# Tuning a minibinder against an archaeal glycine cleavage H protein

The target is a probable glycine cleavage system H protein from Archaea, shown in what may be only part of its sequence: MMIDAIEVASGKFIIKIPRGLLYSQHDTWVREASPAVIGITDYFQLLLGDILYVNLPEEGCEINTAEEIGELESVKAVMGIYSPISGRVVEVNSRIKDEPELLNQNPYGEGWLLKVEPRNFEADTANLMNAEEYAKLVEFKIREEQKRIEKQKSIKK

The starting design is an 89-residue minibinder: SLPPKEASKVYIAQSMAILKHFNGEELAKAGKIFELFYKYFQEQVAEADEEYEDESEEVQQEIRDEFLADMLSRFLRQLQRMYAEKLAQ

This is the structural model for those sequences.
């Protein structure tokens, strides 16, 4: 089945944003399921570039939306992971430690991060974005980054 | 602090010291990681050469030296992580 997704252009790249997921301001997604599934977005992996290492909480840990729960390290940056929901980690993707490139290649499929038993799914997701809302945020972030780059060039001149 | 060229020499020496402890599989993994860093470094240099083409040759070379030192430092961190994992098994 083909993924039904919004596509956002960023230079020569196409960013995919599947419908049917919920998205956070920290560029993470959650799929409503039992247990819920969490990962990073296509935009997030594009920002990072080639991912080398991932640090995730262990099974049984409690996680909260307000806190950094892990981190990703790429060739160009280290970035924190913030879960879109609070709850208990019931499964960690065992492939990610050995194959972190799955996060670049298939962030919405094989590159999932955690499966979580939500504490209060409805409360946590009330302020999350659907695909259309997240696409607008991604477009805004791309424009703001372009403005920042152009201002830096101006100052150096 | 050390100038970028001197820092790079230190990072290379430390990386070589770690690599002596790696078996073939570990060396292959380290090589793949290095290739990813080197690709990114080449992209940074290409972009910087275009962006700063009006600067003196001296300034342009300083920028390249900084990118190289940063890349080598980050690669060394990956080797240190791999070595720590090896010692923990």
């Amino acid at each position: 089945m083909m993924i039904d997704a919004i596509e956002v252009a960023s230079g020569k790249f196409i960013i995919k944003i599947p419908r049917g997921l919920l998205y956070s301001q920290h560029d993470t997604w959650v799929r409503e399921a039992s247990p819920a599934v969490i990962g990073i977005t296509d935009y997030f992996q594009l920002l990072l570039g080639d991912i080398l290492y991932v640090n995730l909480p262990e099974e049984g840990c409690e996680i909260n939306t307000a806190e950094e729960i892990g981190e990703l390290e790429s060739v160009k940056a280290v970035m924190g992971i913030y879960s879109p929901i609070s709850g208990r980690v019931v499964e960690v993707n065992s492939r990610i430690k050995d194959e972190p490139e799955l996060l670049n290649q298939n962030p919405y499929g094989e590159g999932w991060l955690l499966k979580v038993e939500p504490r209060n799914f409805e409360a946590d997701t009330a302020n999350l974005m659907n695909a259309e809302e997240y696409a607008k945020l991604v477009e805004f972030k791309i424009r703001e980054e372009q403005k920042r780059i152009e201002k830096q060039k101006s100052i150096k001149k | 602090s050390l100038p970028p060229k001197e820092a790079s020499k230190v990072y290379i020496a430390q990386s070589m010291a770690i690599l002596k402890h790696f078996n073939g599989e570990e060396l292959a993994k380290a090589g793949k990681i290095f290739e990813l860093f080197y690709k990114y470094f080449q992209e940074q240099v290409a972009e910087a050469d275009e962006e700063y083409e009006d600067e003196s040759e001296e300034v342009q070379q300083e920028i390249r030296d900084e990118f190289l030192a940063d890349m080598l430092s980050r690669f060394l961190r990956q080797l240190q992580r791999m070595y720590a994992e090896k010692l923990a098994q």

The site on the target includes the strand residues Leu52, Tyr53 and Glu73, the loop residues Asp50, Val75 and Lys76, and Lys153 and Lys156 near the end of the chain. The binder meets it with helices 2 and 3. Helix 2 lays mostly hydrophobic side chains around Leu52 and Val75, while helix 3 sends polar ones toward Glu73 and the neighboring loop.

Nothing here is measured in the laboratory: all structures and binding effects are predicted by computation. Each mutant is made from the working design, the best one so far, and compared with it.

## The Tyr53 and Leu52 patches

What happens when the binder's Arg81 becomes asparagine?

Arg81→Asn changes a helix 3 residue that rests against the target's Tyr53 and forms a salt bridge with its Glu73. The mutant is predicted to bind more weakly and is set aside. Asn81 keeps no lasting contact with the target. Its small, neutral side chain is probably too short to cover the tyrosine ring or reach the glutamate.

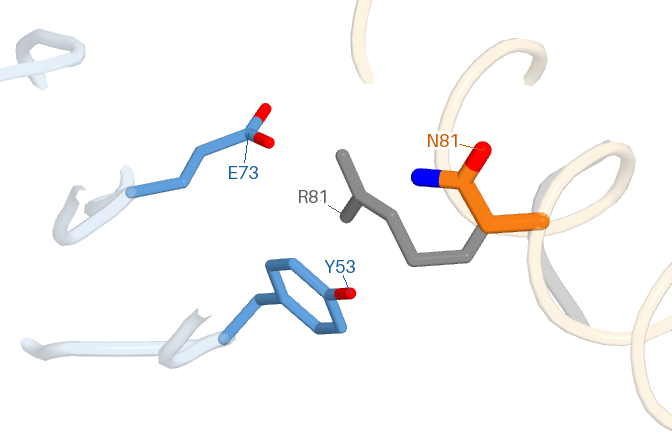
Arg81→Asn beside the target's Tyr53 and Glu73, with the old side chain in gray, the new one in orange and target residues in blue. Only one of the repeated predictions is pictured each time, with dashes for its possible hydrogen bonds; only those that persist from model to model count as bonds in the text.

How does valine compare with leucine at binder position 36?

Leu36, on helix 2, nestles against the target's Asp50 and Leu52. With Leu36→Val, predicted binding is far weaker, so leucine stays. The mutant cannot be placed on the target with confidence, which leaves no new contacts to inspect. Valine is shorter and branches right beside the backbone, so it may fail to span the gap, and it is also less suited to a helix.

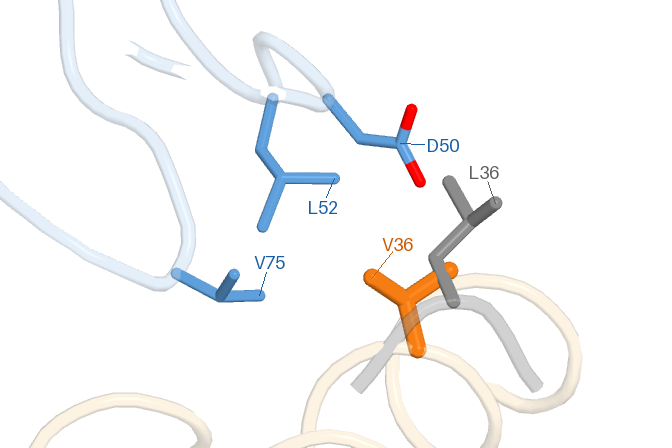
Leu36→Val with the target's Asp50, Leu52 and Val75.

What does a hydrophobic side chain do at position 81?

Arg81→Leu again replaces the binder arginine that touches both Tyr53 and Glu73 of the target. This mutant is inferior by the score, and arginine is retained. Leu81 still leans on Tyr53, but it has no polar group to offer Glu73. Covering the ring is apparently only part of this position's job.

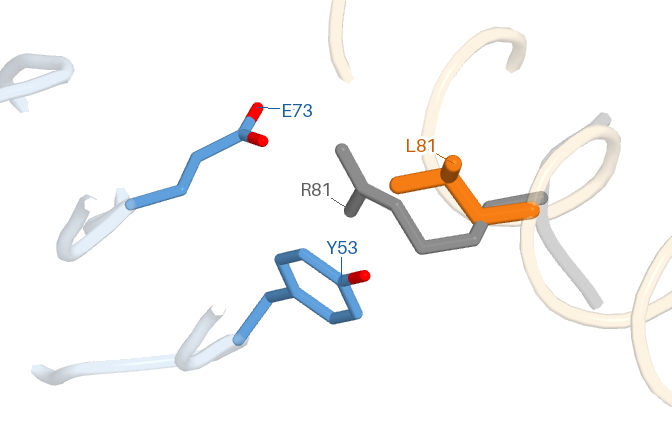
Arg81→Leu with the target's Tyr53 and Glu73.

## Around the Val75 loop

What follows from exchanging the binder's Phe75 for leucine?

Phe75→Leu alters a helix 3 residue that has no persistent contact with the target. Predicted binding is about the same, and the mutation is not kept. Leu75 does not engage the target either, and the binder seems to accommodate either hydrophobic side chain.

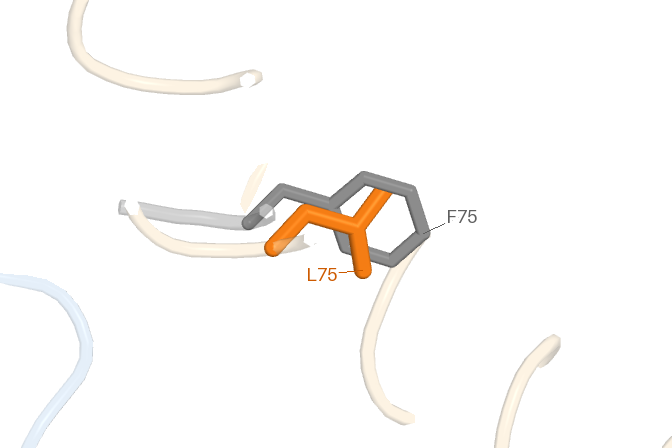
Phe75→Leu in the binder, with no target residue near enough to draw.

And what about the same exchange at position 37?

The binder's Phe37, on helix 2, sits against the target's Leu52 and Val75. Phe37→Leu is expected to enhance affinity, and this mutant becomes the working design. Leu37 touches the same residues, while the binder's Arg74 loses its hydrogen bonds to the backbone of the target's Val75 and Lys76. The contacts alone do not explain the gain. Possibly leucine fits this aliphatic patch more comfortably than a broad, rigid ring does.

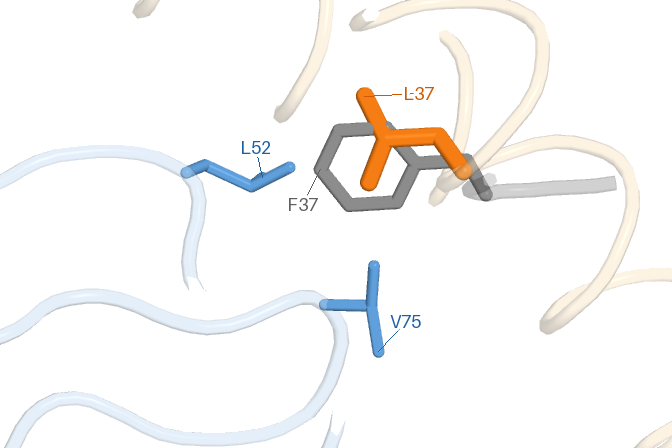
Phe37→Leu with the target's Leu52 and Val75.

How does lysine fare in place of the binder's Arg74?

Arg74, on helix 3, now only brushes the target's stretch from Glu73 to Ala77. The Arg74→Lys mutant is predicted to bind more tightly and takes over as the working design, carrying Leu37 with it. Lys74 donates a hydrogen bond to the backbone of the target's Val75, and the binder's Arg81 gains a salt bridge with the target's Glu71. Lysine's compact amino group may reach the backbone carbonyl more easily than arginine's wide, flat tip does in this arrangement.

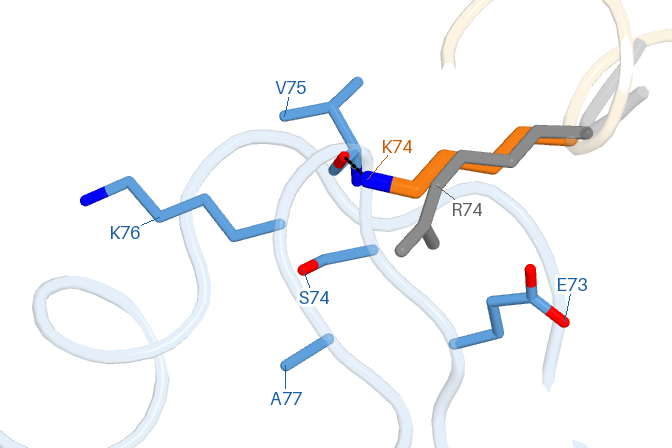
Arg74→Lys with the target's Glu73, Ser74, Val75, Lys76 and Ala77.

## Near Lys156 and Asp50

What is the effect of reversing the charge at binder position 51?

Glu51→Arg changes a helix 2 residue that just grazes the target's Lys156. The two designs are about level by the score, so glutamate remains. Arg51 makes equally faint contact with Lys156. A close charge pair should be sensitive to such a reversal, which suggests that these side chains interact very little.

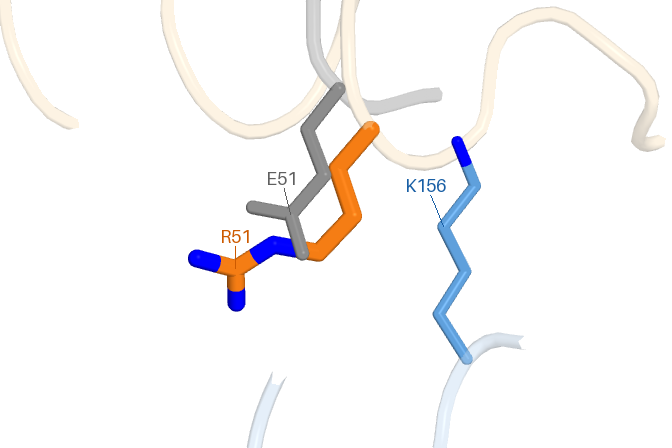
Glu51→Arg with the target's Lys156.

How about a shorter acid at that position?

Glu51→Asp keeps the negative charge on the residue that skims the target's Lys156. Expected affinity is essentially unchanged, and the mutation is not adopted. Asp51 lightly touches the target's Lys153 instead. Elsewhere, the binder's Tyr52 settles against Lys156 and its Arg81 loses the salt bridge with Glu71. These shifts may offset one another, or may each matter little.

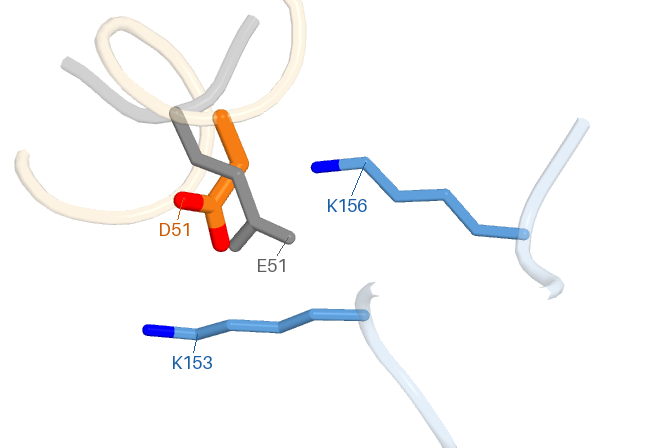
Glu51→Asp with the target's Lys153 and Lys156.

What happens when position 36 carries a lysine?

Leu36→Lys puts a charge where the binder's leucine lies against the target's Asp50 and Leu52. The mutant is predicted to bind about as tightly as the working design, which keeps Leu36. Lys36 preserves those contacts, hydrogen-bonds to the backbone of the target's Ile51 and forms a salt bridge with its Glu101. The binder's Lys29 also pairs with the target's Asp98, while the link from Arg81 to Glu71 disappears.

Lysine's long carbon chain probably supplies the reach that valine lacks. The added polar contacts bring no net gain, perhaps because they must compete with water.

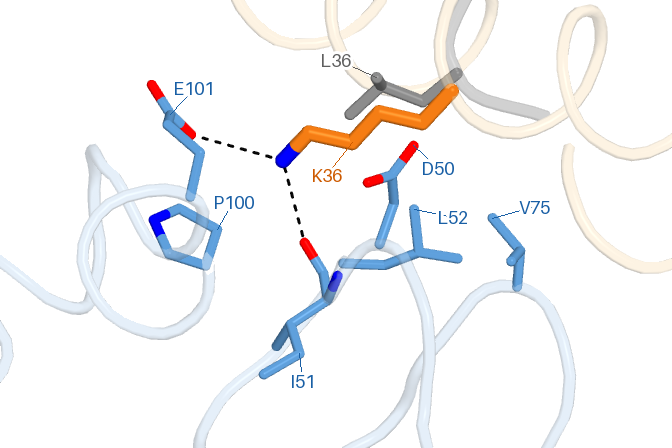
Leu36→Lys with the target's Asp50, Ile51, Leu52, Val75, Pro100 and Glu101.

## Helix 3 along Glu73 and Val75

How does an acid behave at binder position 74?

Lys74→Asp replaces the side chain that hydrogen-bonds to the backbone of the target's Val75. The mutant is expected to be a much weaker binder and is dropped. No reliable bound arrangement emerges for it. Aspartate is short and cannot donate a hydrogen bond when charged, and it may be repelled by the backbone carbonyls and the target's nearby Glu73.

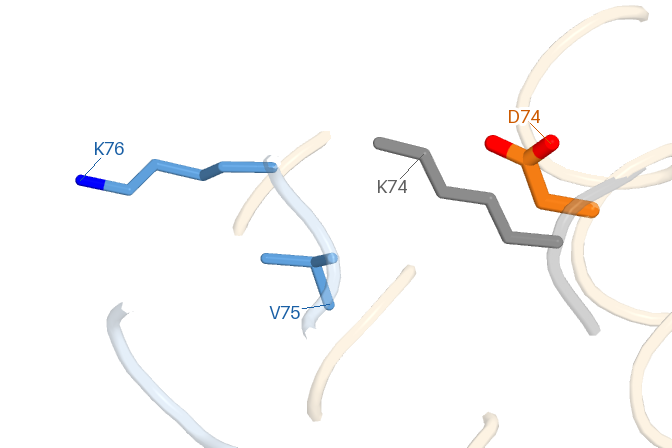
Lys74→Asp with the target's Val75 and Lys76.

What about an aromatic ring in the same place?

Lys74→Phe also replaces the binder's link to the target's Val75 backbone, this time with a bulky nonpolar group. It is expected to reduce affinity sharply, so Lys74 stays. Phe74 presses against the target's Leu52 and Glu73, but the binder's Leu37 loses contact with Leu52, and its Arg81 no longer pairs with Glu71. The ring appears to crowd a hydrophobic patch that is already occupied, while giving up the hydrogen bond.

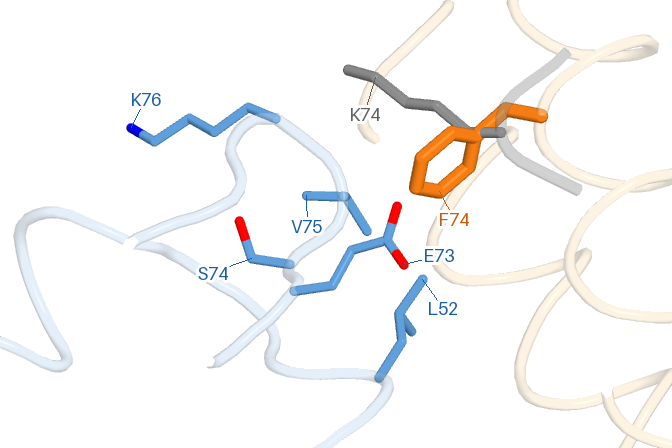
Lys74→Phe with the target's Leu52, Glu73, Ser74, Val75 and Lys76.

What does histidine do at position 81?

In the working design, the binder's Arg81 lies on the target's Tyr53 and forms salt bridges with its Glu71 and Glu73. Predicted binding is stronger with Arg81→His, and the mutation joins Leu37 and Lys74 in the working design. His81 rests against both Tyr53 and Glu73 and hydrogen-bonds to Glu73, with neither salt bridge remaining.

Histidine seems to combine the packing that asparagine misses with the polar group that leucine lacks, although those two are tested in the starting design. Its ring is also less flexible than arginine's chain, so it may cost less to hold in place.

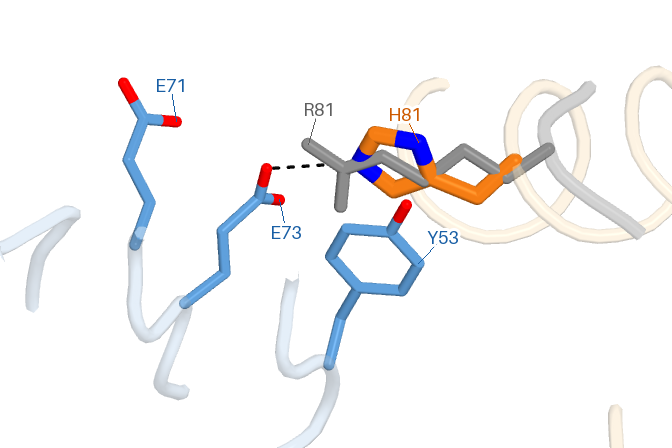
Arg81→His with the target's Tyr53, Glu71 and Glu73.

## The N-terminal stretch of helix 2

What comes of replacing the binder's Gly31 with alanine?

Gly31→Ala adds a methyl group at a position with no stable target contact. The score is about the same, and glycine is retained. Ala31 also stays clear of the target. Alanine generally stabilizes a helix relative to glycine, but no such benefit shows in predicted binding.

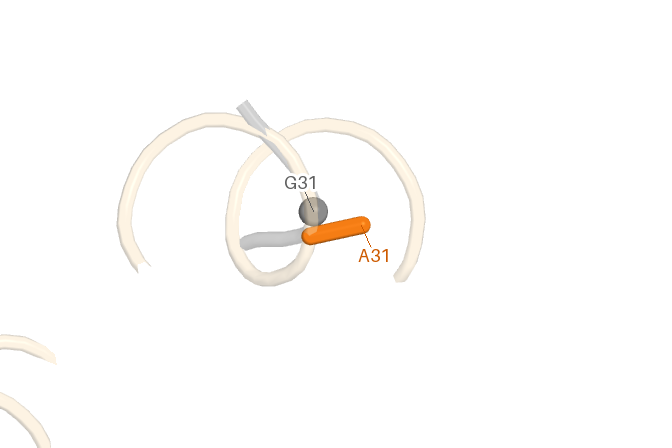
Gly31→Ala in the binder, with no target residue close enough to show.

How does the design respond to a neutral residue at position 35?

Glu35→Asn removes a charge from a binder residue that does not consistently touch the target. The mutant is expected to bind about equally well and is not carried forward. Asn35 makes no lasting contact, though the binder's Lys32 gains a salt bridge with the target's Glu101. As with Lys36, pairing with Glu101 brings no evident net advantage.

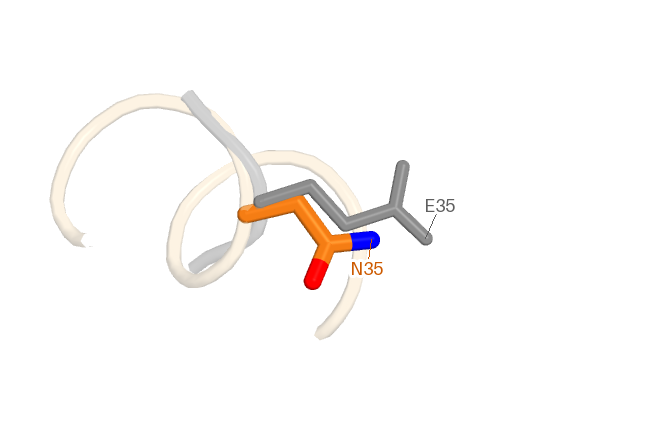
Glu35→Asn in the binder, with no target residue in drawing range.

What about a charge reversal at position 25?

The binder's Glu25 has no regular partner on the target. Glu25→Lys leaves predicted affinity much as it is, so glutamate stays. Lys25 finds no partner either, and the position is probably too far from the target for its charge to matter.

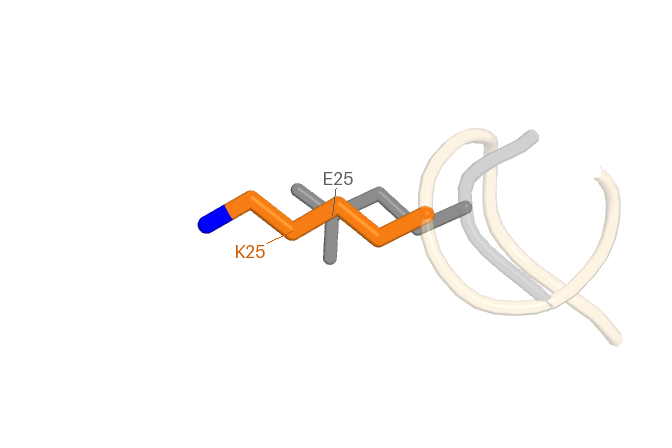
Glu25→Lys in the binder, with no target residue nearby to draw.

How does a charged side chain fare at position 31?

Gly31→Glu returns to the binder glycine that sits out of contact with the target. Predicted binding hardly changes, and the working design keeps Gly31. Glu31, like Ala31, forms no enduring contact, which suggests that this position tolerates quite different side chains.

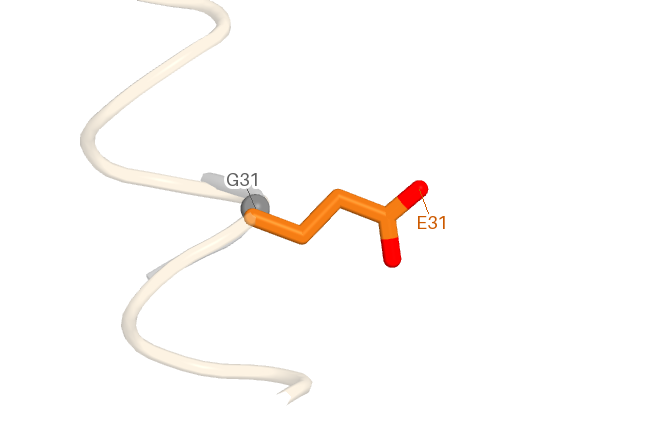
Gly31→Glu in the binder, with no target residue close enough to appear.

## The resulting design

The best design overall carries Phe37→Leu, Arg74→Lys and Arg81→His: SLPPKEASKVYIAQSMAILKHFNGEELAKAGKIFELLYKYFQEQVAEADEEYEDESEEVQQEIRDEFLADMLSKFLRQLQHMYAEKLAQ

It is predicted to bind far more tightly than the starting design, and its interface is modelled with confidence.

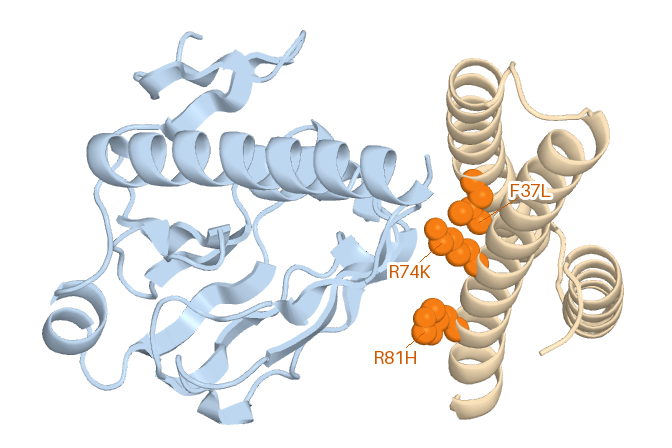
The whole final complex, with the target in pale blue, the binder in pale orange and the side chains that differ from the start as orange spheres.

## What this target wants from a binder

The predictions favor hydrophobic cover over the target's Leu52 and Val75, supplied by the binder's Ile33, Leu36, Leu37 and Tyr40. Position 36 appears to need reach: leucine and lysine both serve, while valine is one to avoid. At position 37, leucine is preferred to phenylalanine.

On helix 3, they favor well-placed hydrogen-bond donors. Position 74 does best with lysine directed at the target's Val75 backbone, and very poorly with aspartate or phenylalanine. Position 81 does best with a side chain that both covers Tyr53 and bonds to Glu73, with histidine ahead of arginine, and asparagine and leucine falling short. The binder's Arg77 and Gln78 also engage Glu73, and its Tyr52 lies against Lys156, though these residues, like Ile33 and Tyr40, are never varied.

The mutations tried at binder positions 25, 31, 35, 51 and 75 make little predicted difference, and extra salt bridges at the rim are no guarantee of a gain. The predictions favor a close fit around the target's Leu52, Tyr53, Glu73 and Val75.